# Designing a minibinder against a plant DUF7803 protein

A phenylalanine juts from a leucine-rich helix of our target, a DUF7803 domain-containing protein from flowering plants. Our starting binder is a helical miniprotein of 77 residues. Everything said here about structure and binding comes from computational prediction, with nothing measured.

Target sequence: MDVDSQPTMEETILVGDDLMMGLPSPVIPQEIASHVLQGVDLCDGILRNLFLCLQINDIEPFCQDELALYRQCAEKRDKELRQRLQDSERKLGLSMPLDQAKERAGQLESEVTSLERRLILASGIEGIEGFRQRWSLHGRLTDTKRRLESLKLGMENRKEDEPSKSPTRKRWFFW

Starting binder: MVTIEEIIELLEEILNSDDSKEEAKKKIKKIMEKLISFPKFQFDEVIKLMLDMLTAPPEDIKKKIREAIEILKEILQ

Folding the sequences together gives this model.
């Protein structure tokens, strides 16, 4: 009977802080939420099981399987949601009326600027609280930039609007 | 039906009380029960933060509650 070394139970105890060390979950805009969320495993059952475990038990040392399952499920879920977010923005850029797509792009650019400003302000906060805030803001900034890029890619791919060959570029009169 | 404003009010109650660690944890678990009735994904970050509160030292619980309130206020906007 060959038992290799096994980690101790205490070294594998998961706490809520372990869940916070990953990338924050993406923010899903309300107007595309139904499309982005449809058919995705949102970990509802695992979360319910974890909560039921916590009702009966203190979190240490209990509910560790439920925590591990939730962490694993949430990582998989968030990868899929991010892909769907980008796909949805690209489709909006392709199919939405162009003036509305440009307005949406302006809104996303404004949000990027706001998040960049908040990230600079968070750089002055010390300790674990400051690290968590910067990590969360960085995640949101990255996601928002990718949404903007996807929207613009969709807008650039609107080739149905060109007649057959593009005319020469219009001259711009300064006055 | 529970609103985000009611969740914020419950969290602020914990901030303004002199609850023991055990009393605060009981209130946090009740708030988590109310959050289950929402679309859970929109509140996933708050849920993770509240799970973290259950193992946090008493001096850190109120800091984490303030974080949760800020996230919830952003969702309201």
């Amino acid at each position: 009977m060959d038992v290799d070394s096994q980690p101790t139970m205490e070294e594998t105890i998961l706490v809520g802080d372990d869940l916070m060390m990953g990338l924050p979950s993406p923010v899903i805009p309300q107007e595309i939420a139904s499309h982005v969320l449809q058919g995705v495993d949102l970990c509802d059952g695992i979360l319910r099981n974890l909560f039921l475990c916590l009702q009966i038990n203190d979190i240490e040392p209990f509910c560790q399987d439920e925590l591990a399952l939730y962490r694993q499920c949430a990582e998989k879920r968030d990868k899929e949601l991010r892909q769907r977010l980008q796909d949805s923005e690209r489709k909006l850029g392709l199919s939405m009326p162009l003036d509305q797509a440009k307005e949406r792009a302006g809104q996303l650019e404004s949000e990027v600027t706001s998040l960049e400003r908040r990230l600079i302000l968070a750089s002055g906060i010390e300790g674990i609280e400051g690290f968590r805030q910067r990590w969360s803001l960085h995640g949101r900034l990255t996601d928002t930039k990718r949404r903007l890029e996807s929207l613009k890619l969709g807008m650039e791919n609107r080739k149905e609007d060109e007649p057959s060959k593009s005319p020469t570029r219009k001259r711009w009169f300064f006055w | 039906m529970v609103t985000i404003e009611e969740i914020i009010e419950l969290l602020e109650e914990i901030l303004n009380s002199d609850d023991s660690k055990e009393e605060a944890k009981k209130k946090i678990k009740k708030i988590m029960e109310k959050l289950i009735s929402f679309p859970k994904f929109q509140f996933d970050e708050v849920i993770k933060l509240m799970l973290d509160m259950l193992t946090a030292p008493p001096e850190d619980i109120k800091k984490k509650i303030r974080e949760a309130i800020e996230i919830l206020k952003e969702i309201l906007q």

That phenylalanine is the target's Phe51, and it faces the binder's second helix. The binder's third helix reaches toward target Leu19, Leu50 and Tyr70, and its fourth toward target Arg132. Each mutant is built on the best design so far, the incumbent, and compared with it.

## The third helix near target Tyr70

With binder Lys48 changed to Asp, the mutant is predicted to underperform the incumbent. The lysine lies against target Leu19, Met20 and Tyr70, despite the like charge of target Arg77 nearby. The mutant has no reliable pose, so its contacts cannot be read. Plausibly, the short aspartate cannot replace the lysine's long hydrocarbon stem. Lys48 stays.

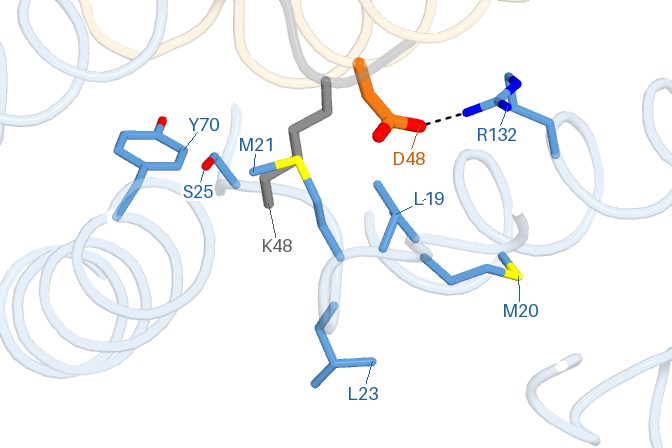
Binder Lys48 to Asp near target Leu19, Met20 and Tyr70, with the old side chain gray, the new one orange and target residues blue. In every panel, a dashed line is a polar contact in that particular model; the text follows the consensus of the predictions, so the two can differ.

## The second helix and the loop after it

The predicted affinity conferred by binder Ile36 to Leu about equals the incumbent's. Isoleucine rests on target Phe51, and leucine keeps that contact while adding target Leu47. Elsewhere, binder Glu22 comes near the like charge of target Asp58. The two isomers seem to cover the ring equally well, and Ile36 is retained.

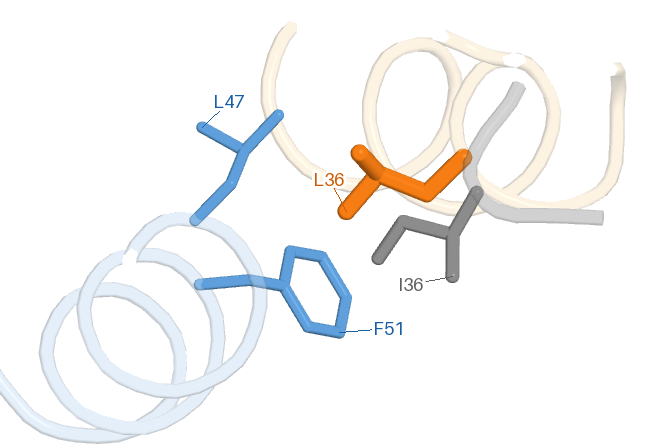
Binder Ile36 to Leu beside target Leu47 and Phe51.

Modelled binding remains comparable after binder Lys40 to Tyr. This loop lysine has no consistent partner, whereas tyrosine reaches target Leu37. Binder Glu45 gains a hydrogen bond to target Ser136, but binder Asp44 approaches the like charge of target Asp78 and binder Asp52 loses its packing on target Asp17. Gains and losses may cancel, and the mutation is not kept.

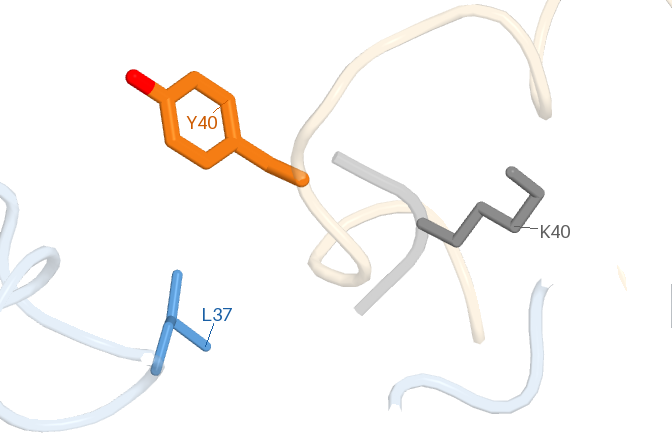
Binder Lys40 to Tyr with target Leu37, the old binder superimposed on the new pose.

The thing to know about binder Lys40 to Arg is that it leaves the predicted interaction much as it was. Arginine, another long cation, settles on the target no more than lysine does, and binder Glu33 slips off target Phe51. The incumbent is unchanged.

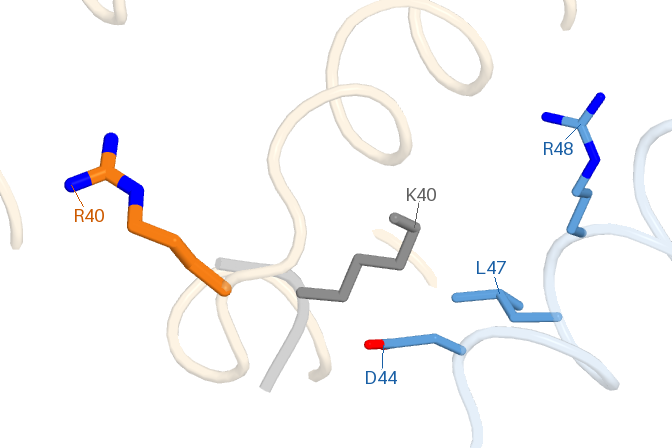
Binder Lys40 to Arg near target Asp44, Leu47 and Arg48.

Binder Glu33 to Met gives a better binder in the prediction. Glutamate touches only target Phe51, while methionine spreads across Phe51, Leu52 and Gln55. Binder Lys29 also packs against target Leu54 and adds a backbone hydrogen bond with target Gln55, and binder Ile47 reaches Phe51. A flexible, uncharged chain probably suits this oily surface better than a carboxylate, which prefers water. The Met33 mutant becomes the incumbent.

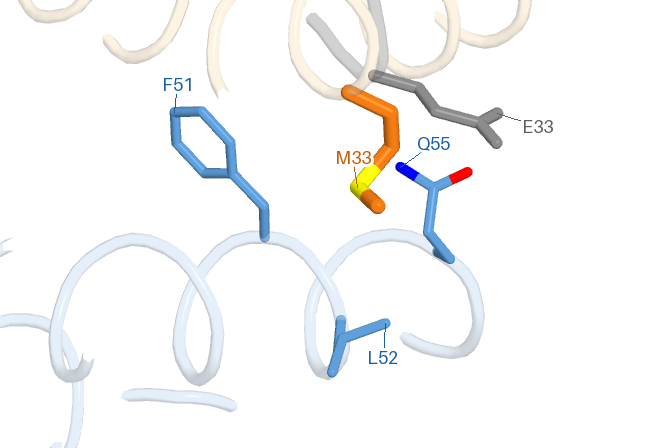
Binder Glu33 to Met against target Phe51, Leu52 and Gln55.

## The third helix along the target's leucines

The computed ranking places binder Ile47 to Thr below the incumbent. Both side chains touch target Leu47 and Phe51, so the partners alone do not explain the loss. Threonine is smaller and carries a hydroxyl, which likely makes it a poorer filler between nonpolar groups. Ile47 stays.

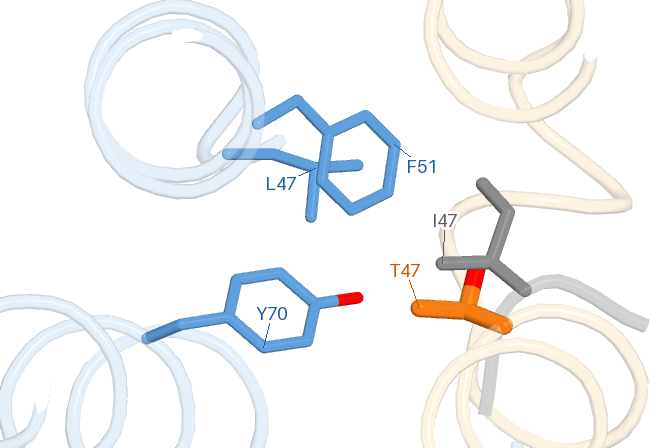
Binder Ile47 to Thr among target Leu47, Phe51 and Tyr70.

With binder Leu54 changed to Phe, the mutant is expected to fall far short of the incumbent. The leucine meets the target's own Leu54, and the ring gives up that contact for target Ile59. Binder Thr55 picks up target Glu60, while binder Phe41, back in the loop, loses target Ser25. The rigid ring may be too bulky for the leucine's niche, disturbing how the binder sits. It is discarded.

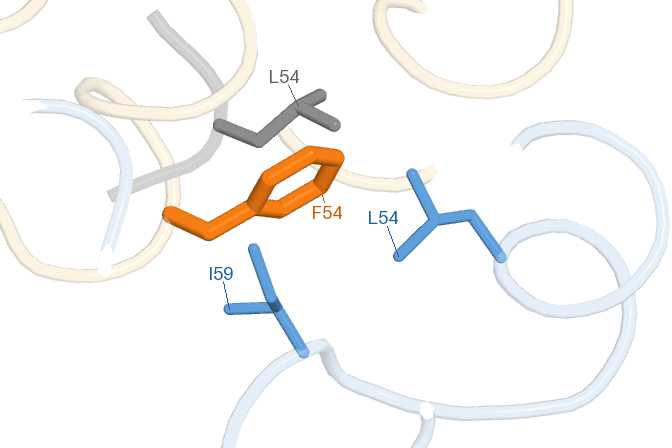
Binder Leu54 to Phe beside target Leu54 and Ile59.

## The loop and helix around target Phe51

The predicted affinity conferred by binder Lys40 to Leu far exceeds the incumbent's. Where lysine has no lasting contact, leucine nestles against target Asp44, Leu47 and Phe51. Binder Leu54 also extends to target Ile59.

Compare the other residues tried at position 40. Arginine finds no steady partner, and tyrosine touches target Leu37 instead. The inference is that a compact aliphatic side chain fits beside Phe51 in a way that neither a long cation nor a large ring does. Leu40 joins Met33 in the new incumbent.

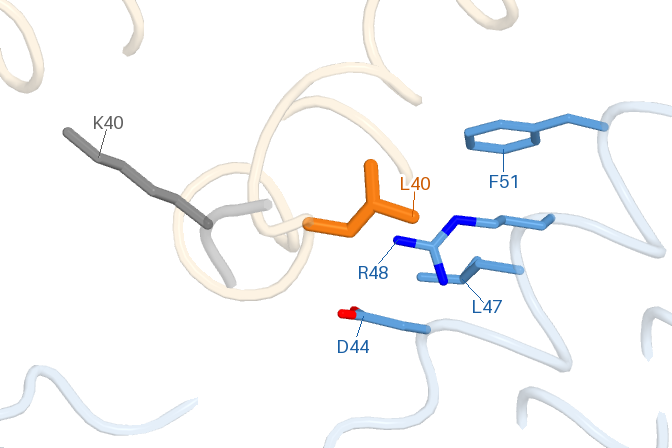
Binder Lys40 to Leu with target Asp44, Leu47, Arg48 and Phe51, the old binder superimposed on the new pose.

Computed binding is again comparable after binder Ile36 to Leu, now made alongside Met33 and Leu40. In this setting isoleucine touches target Arg48 as well as Phe51, and leucine does the same. The new neighbors create no evident preference between the isomers, so Ile36 remains.

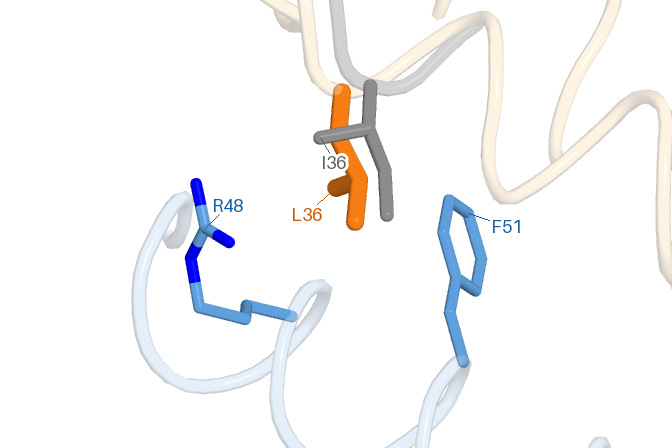
Binder Ile36 to Leu beside target Arg48 and Phe51.

Binder Met32 to Gln weakens the predicted interaction. Glutamine still lies on target Phe51, as methionine does, and binder Glu45 gains a contact with target Trp135. Since the two side chains are similar in length, the likely cost is placing a polar amide against the ring where a nonpolar thioether had been. Met32 is kept.

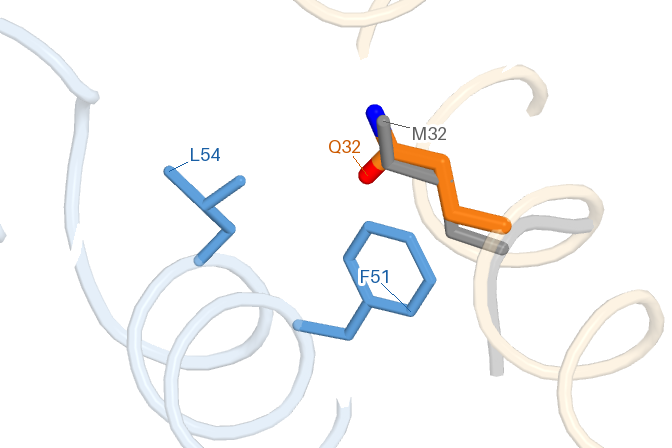
Binder Met32 to Gln near target Phe51 and Leu54.

## The polar patch at target Ser25 and Arg77

Binder Asp44 to Ser brings no appreciable change in modelled binding. Aspartate hydrogen bonds to target Ser25 and Tyr70 and forms a salt bridge with target Arg77, whereas serine only grazes them.

The neighbors may compensate. Binder Glu45 packs on target Pro24 and hydrogen bonds to the backbone of Ser25. Binder Lys48 bonds to the backbone of target Leu23 and no longer sits close to Arg77. A well-connected polar residue can thus be replaceable, although Asp44 stays in the incumbent.

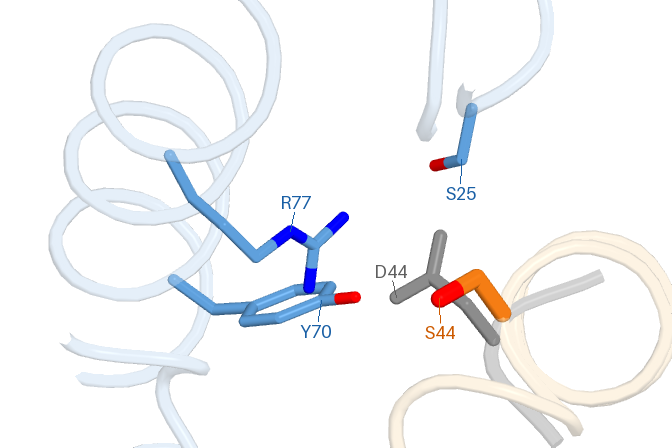
Binder Asp44 to Ser facing target Ser25, Tyr70 and Arg77.

## The hydrophobic face of the second and third helices

The calculations put binder Ile36 to Met level with the incumbent. Methionine preserves the isoleucine's packing on target Arg48 and Phe51 and adds a backbone hydrogen bond with Arg48, to no clear benefit. Position 36 appears to accept medium-sized nonpolar side chains of different shapes. The mutation is not adopted.

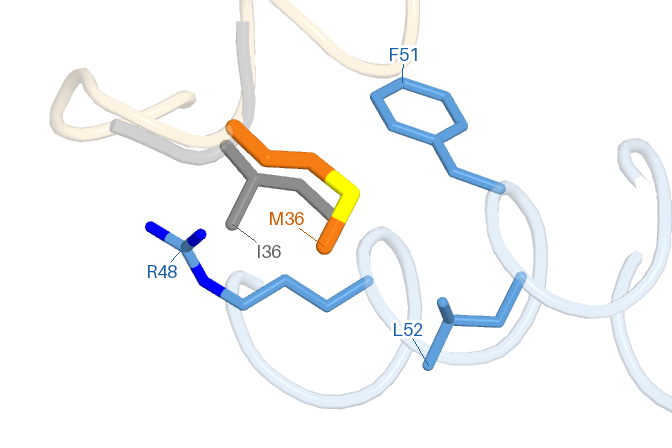
Binder Ile36 to Met near target Arg48, Phe51 and Leu52.

With binder Met32 changed to Ser, predicted binding falls below the incumbent's. Serine still touches target Phe51, but it is small and polar and presumably covers less of the ring. Together with the glutamine result, this suggests that position 32 needs nonpolar bulk as well as contact. Met32 again stays.

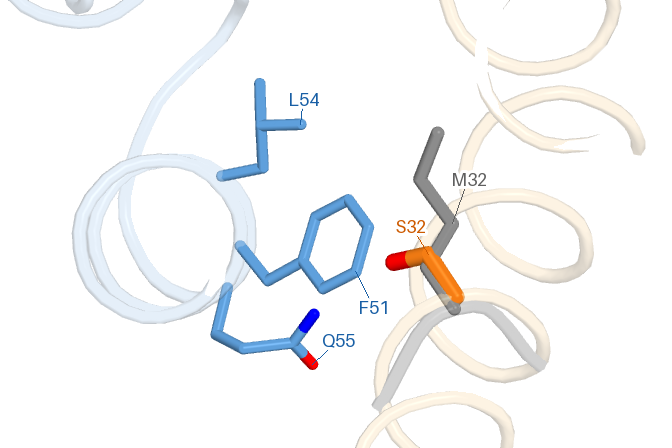
Binder Met32 to Ser near target Phe51, Leu54 and Gln55.

The expected affinity conferred by binder Leu51 to Met trails the incumbent's. Leucine sits against target Leu50 and Leu67, while methionine keeps Leu50 and trades Leu67 for target Leu19. Both are hydrophobic, so shape is the likelier cause: branched leucine may fill this recess more snugly than a flexible, linear chain. Leu51 is retained.

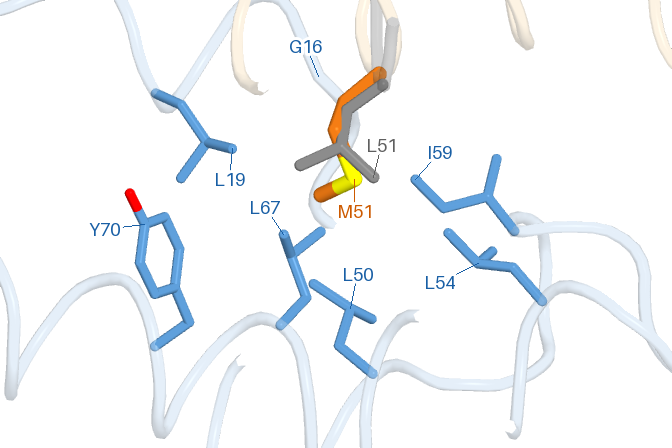
Binder Leu51 to Met among target residues including Leu19, Leu50 and Leu67.

## The fourth helix near target Arg132

Predicted binding improves after binder Glu70 to Ile. Glutamate has no persistent target contact, and isoleucine merely brushes target Arg132, which hardly explains the gain. The other changes lie elsewhere: binder Glu45 and Lys48 pack on target Trp135, binder Asp60 meets target Ile128, and binder Lys64 is no longer close to the like charge of Arg132. The mutation may work indirectly, by altering how this side of the binder settles. Ile70 is carried into the new incumbent.

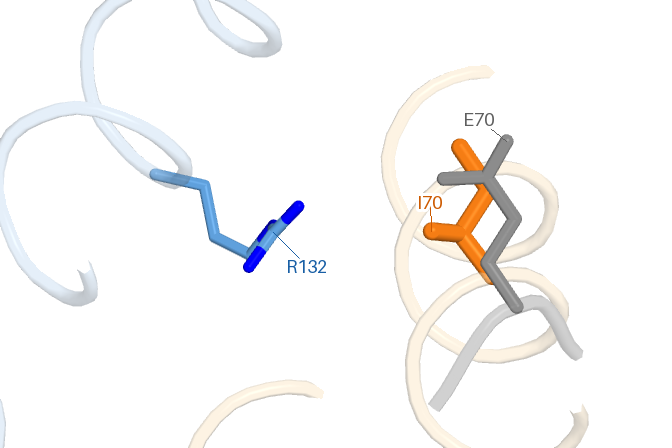
Binder Glu70 to Ile near target Arg132.

## The second helix at target Leu52 and Gln55

Binder Met33 to Phe weakens the computed interaction. The ring touches the same target residues as methionine: Phe51, Leu52 and Gln55. Binder Met32 gains target Leu54 and binder Lys48 gains target Met20, but binder Ile36 loses Phe51, and binder Glu45 loses both target Trp135 and its hydrogen bond to target Ser136. A stiff ring may displace its neighbors where methionine can bend to fit. Met33 stays.

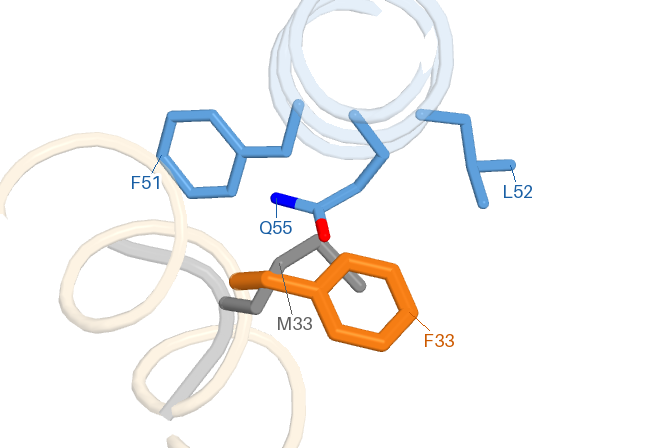
Binder Met33 to Phe against target Phe51, Leu52 and Gln55.

## The whole interface

The best design carries Glu33 to Met, Lys40 to Leu and Glu70 to Ile. It is predicted to bind far better than the starting binder, with a confidently modelled interface.

Final binder: MVTIEEIIELLEEILNSDDSKEEAKKKIKKIMMKLISFPLFQFDEVIKLMLDMLTAPPEDIKKKIREAIIILKEILQ

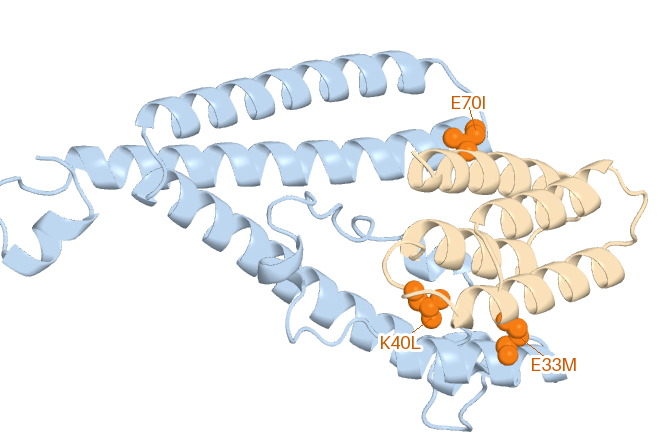
The final complex, with the target pale blue, the binder pale orange and the side chains that differ from the start shown as orange spheres.

## What this target wants from a binder

Above all, the predictions favor a nonpolar collar around target Phe51, formed by binder positions 32, 33, 36, 40 and 47. They prefer methionine at 32 and 33, leucine at 40 and isoleucine at 47, while 36 takes isoleucine, leucine or methionine alike. Along the third helix they favor leucine at 51 and 54 and the long lysine at 48. Isoleucine is preferred to glutamate at 70, for less certain reasons.

Around this core, binder Lys29 hydrogen bonds to the target backbone, Phe41 packs near target Ile28 and Leu37, and Glu45 and Glu67 form salt bridges with target Arg132. These positions were not mutated, so their individual worth is unknown. At binder position 44, serine is predicted to serve about as well as aspartate.

The models argue against polar replacements at 32 and 47, aspartate at 48, methionine at 51, and phenylalanine at 33 and especially 54. They favor hydrophobic side chains whose size and shape match the space available.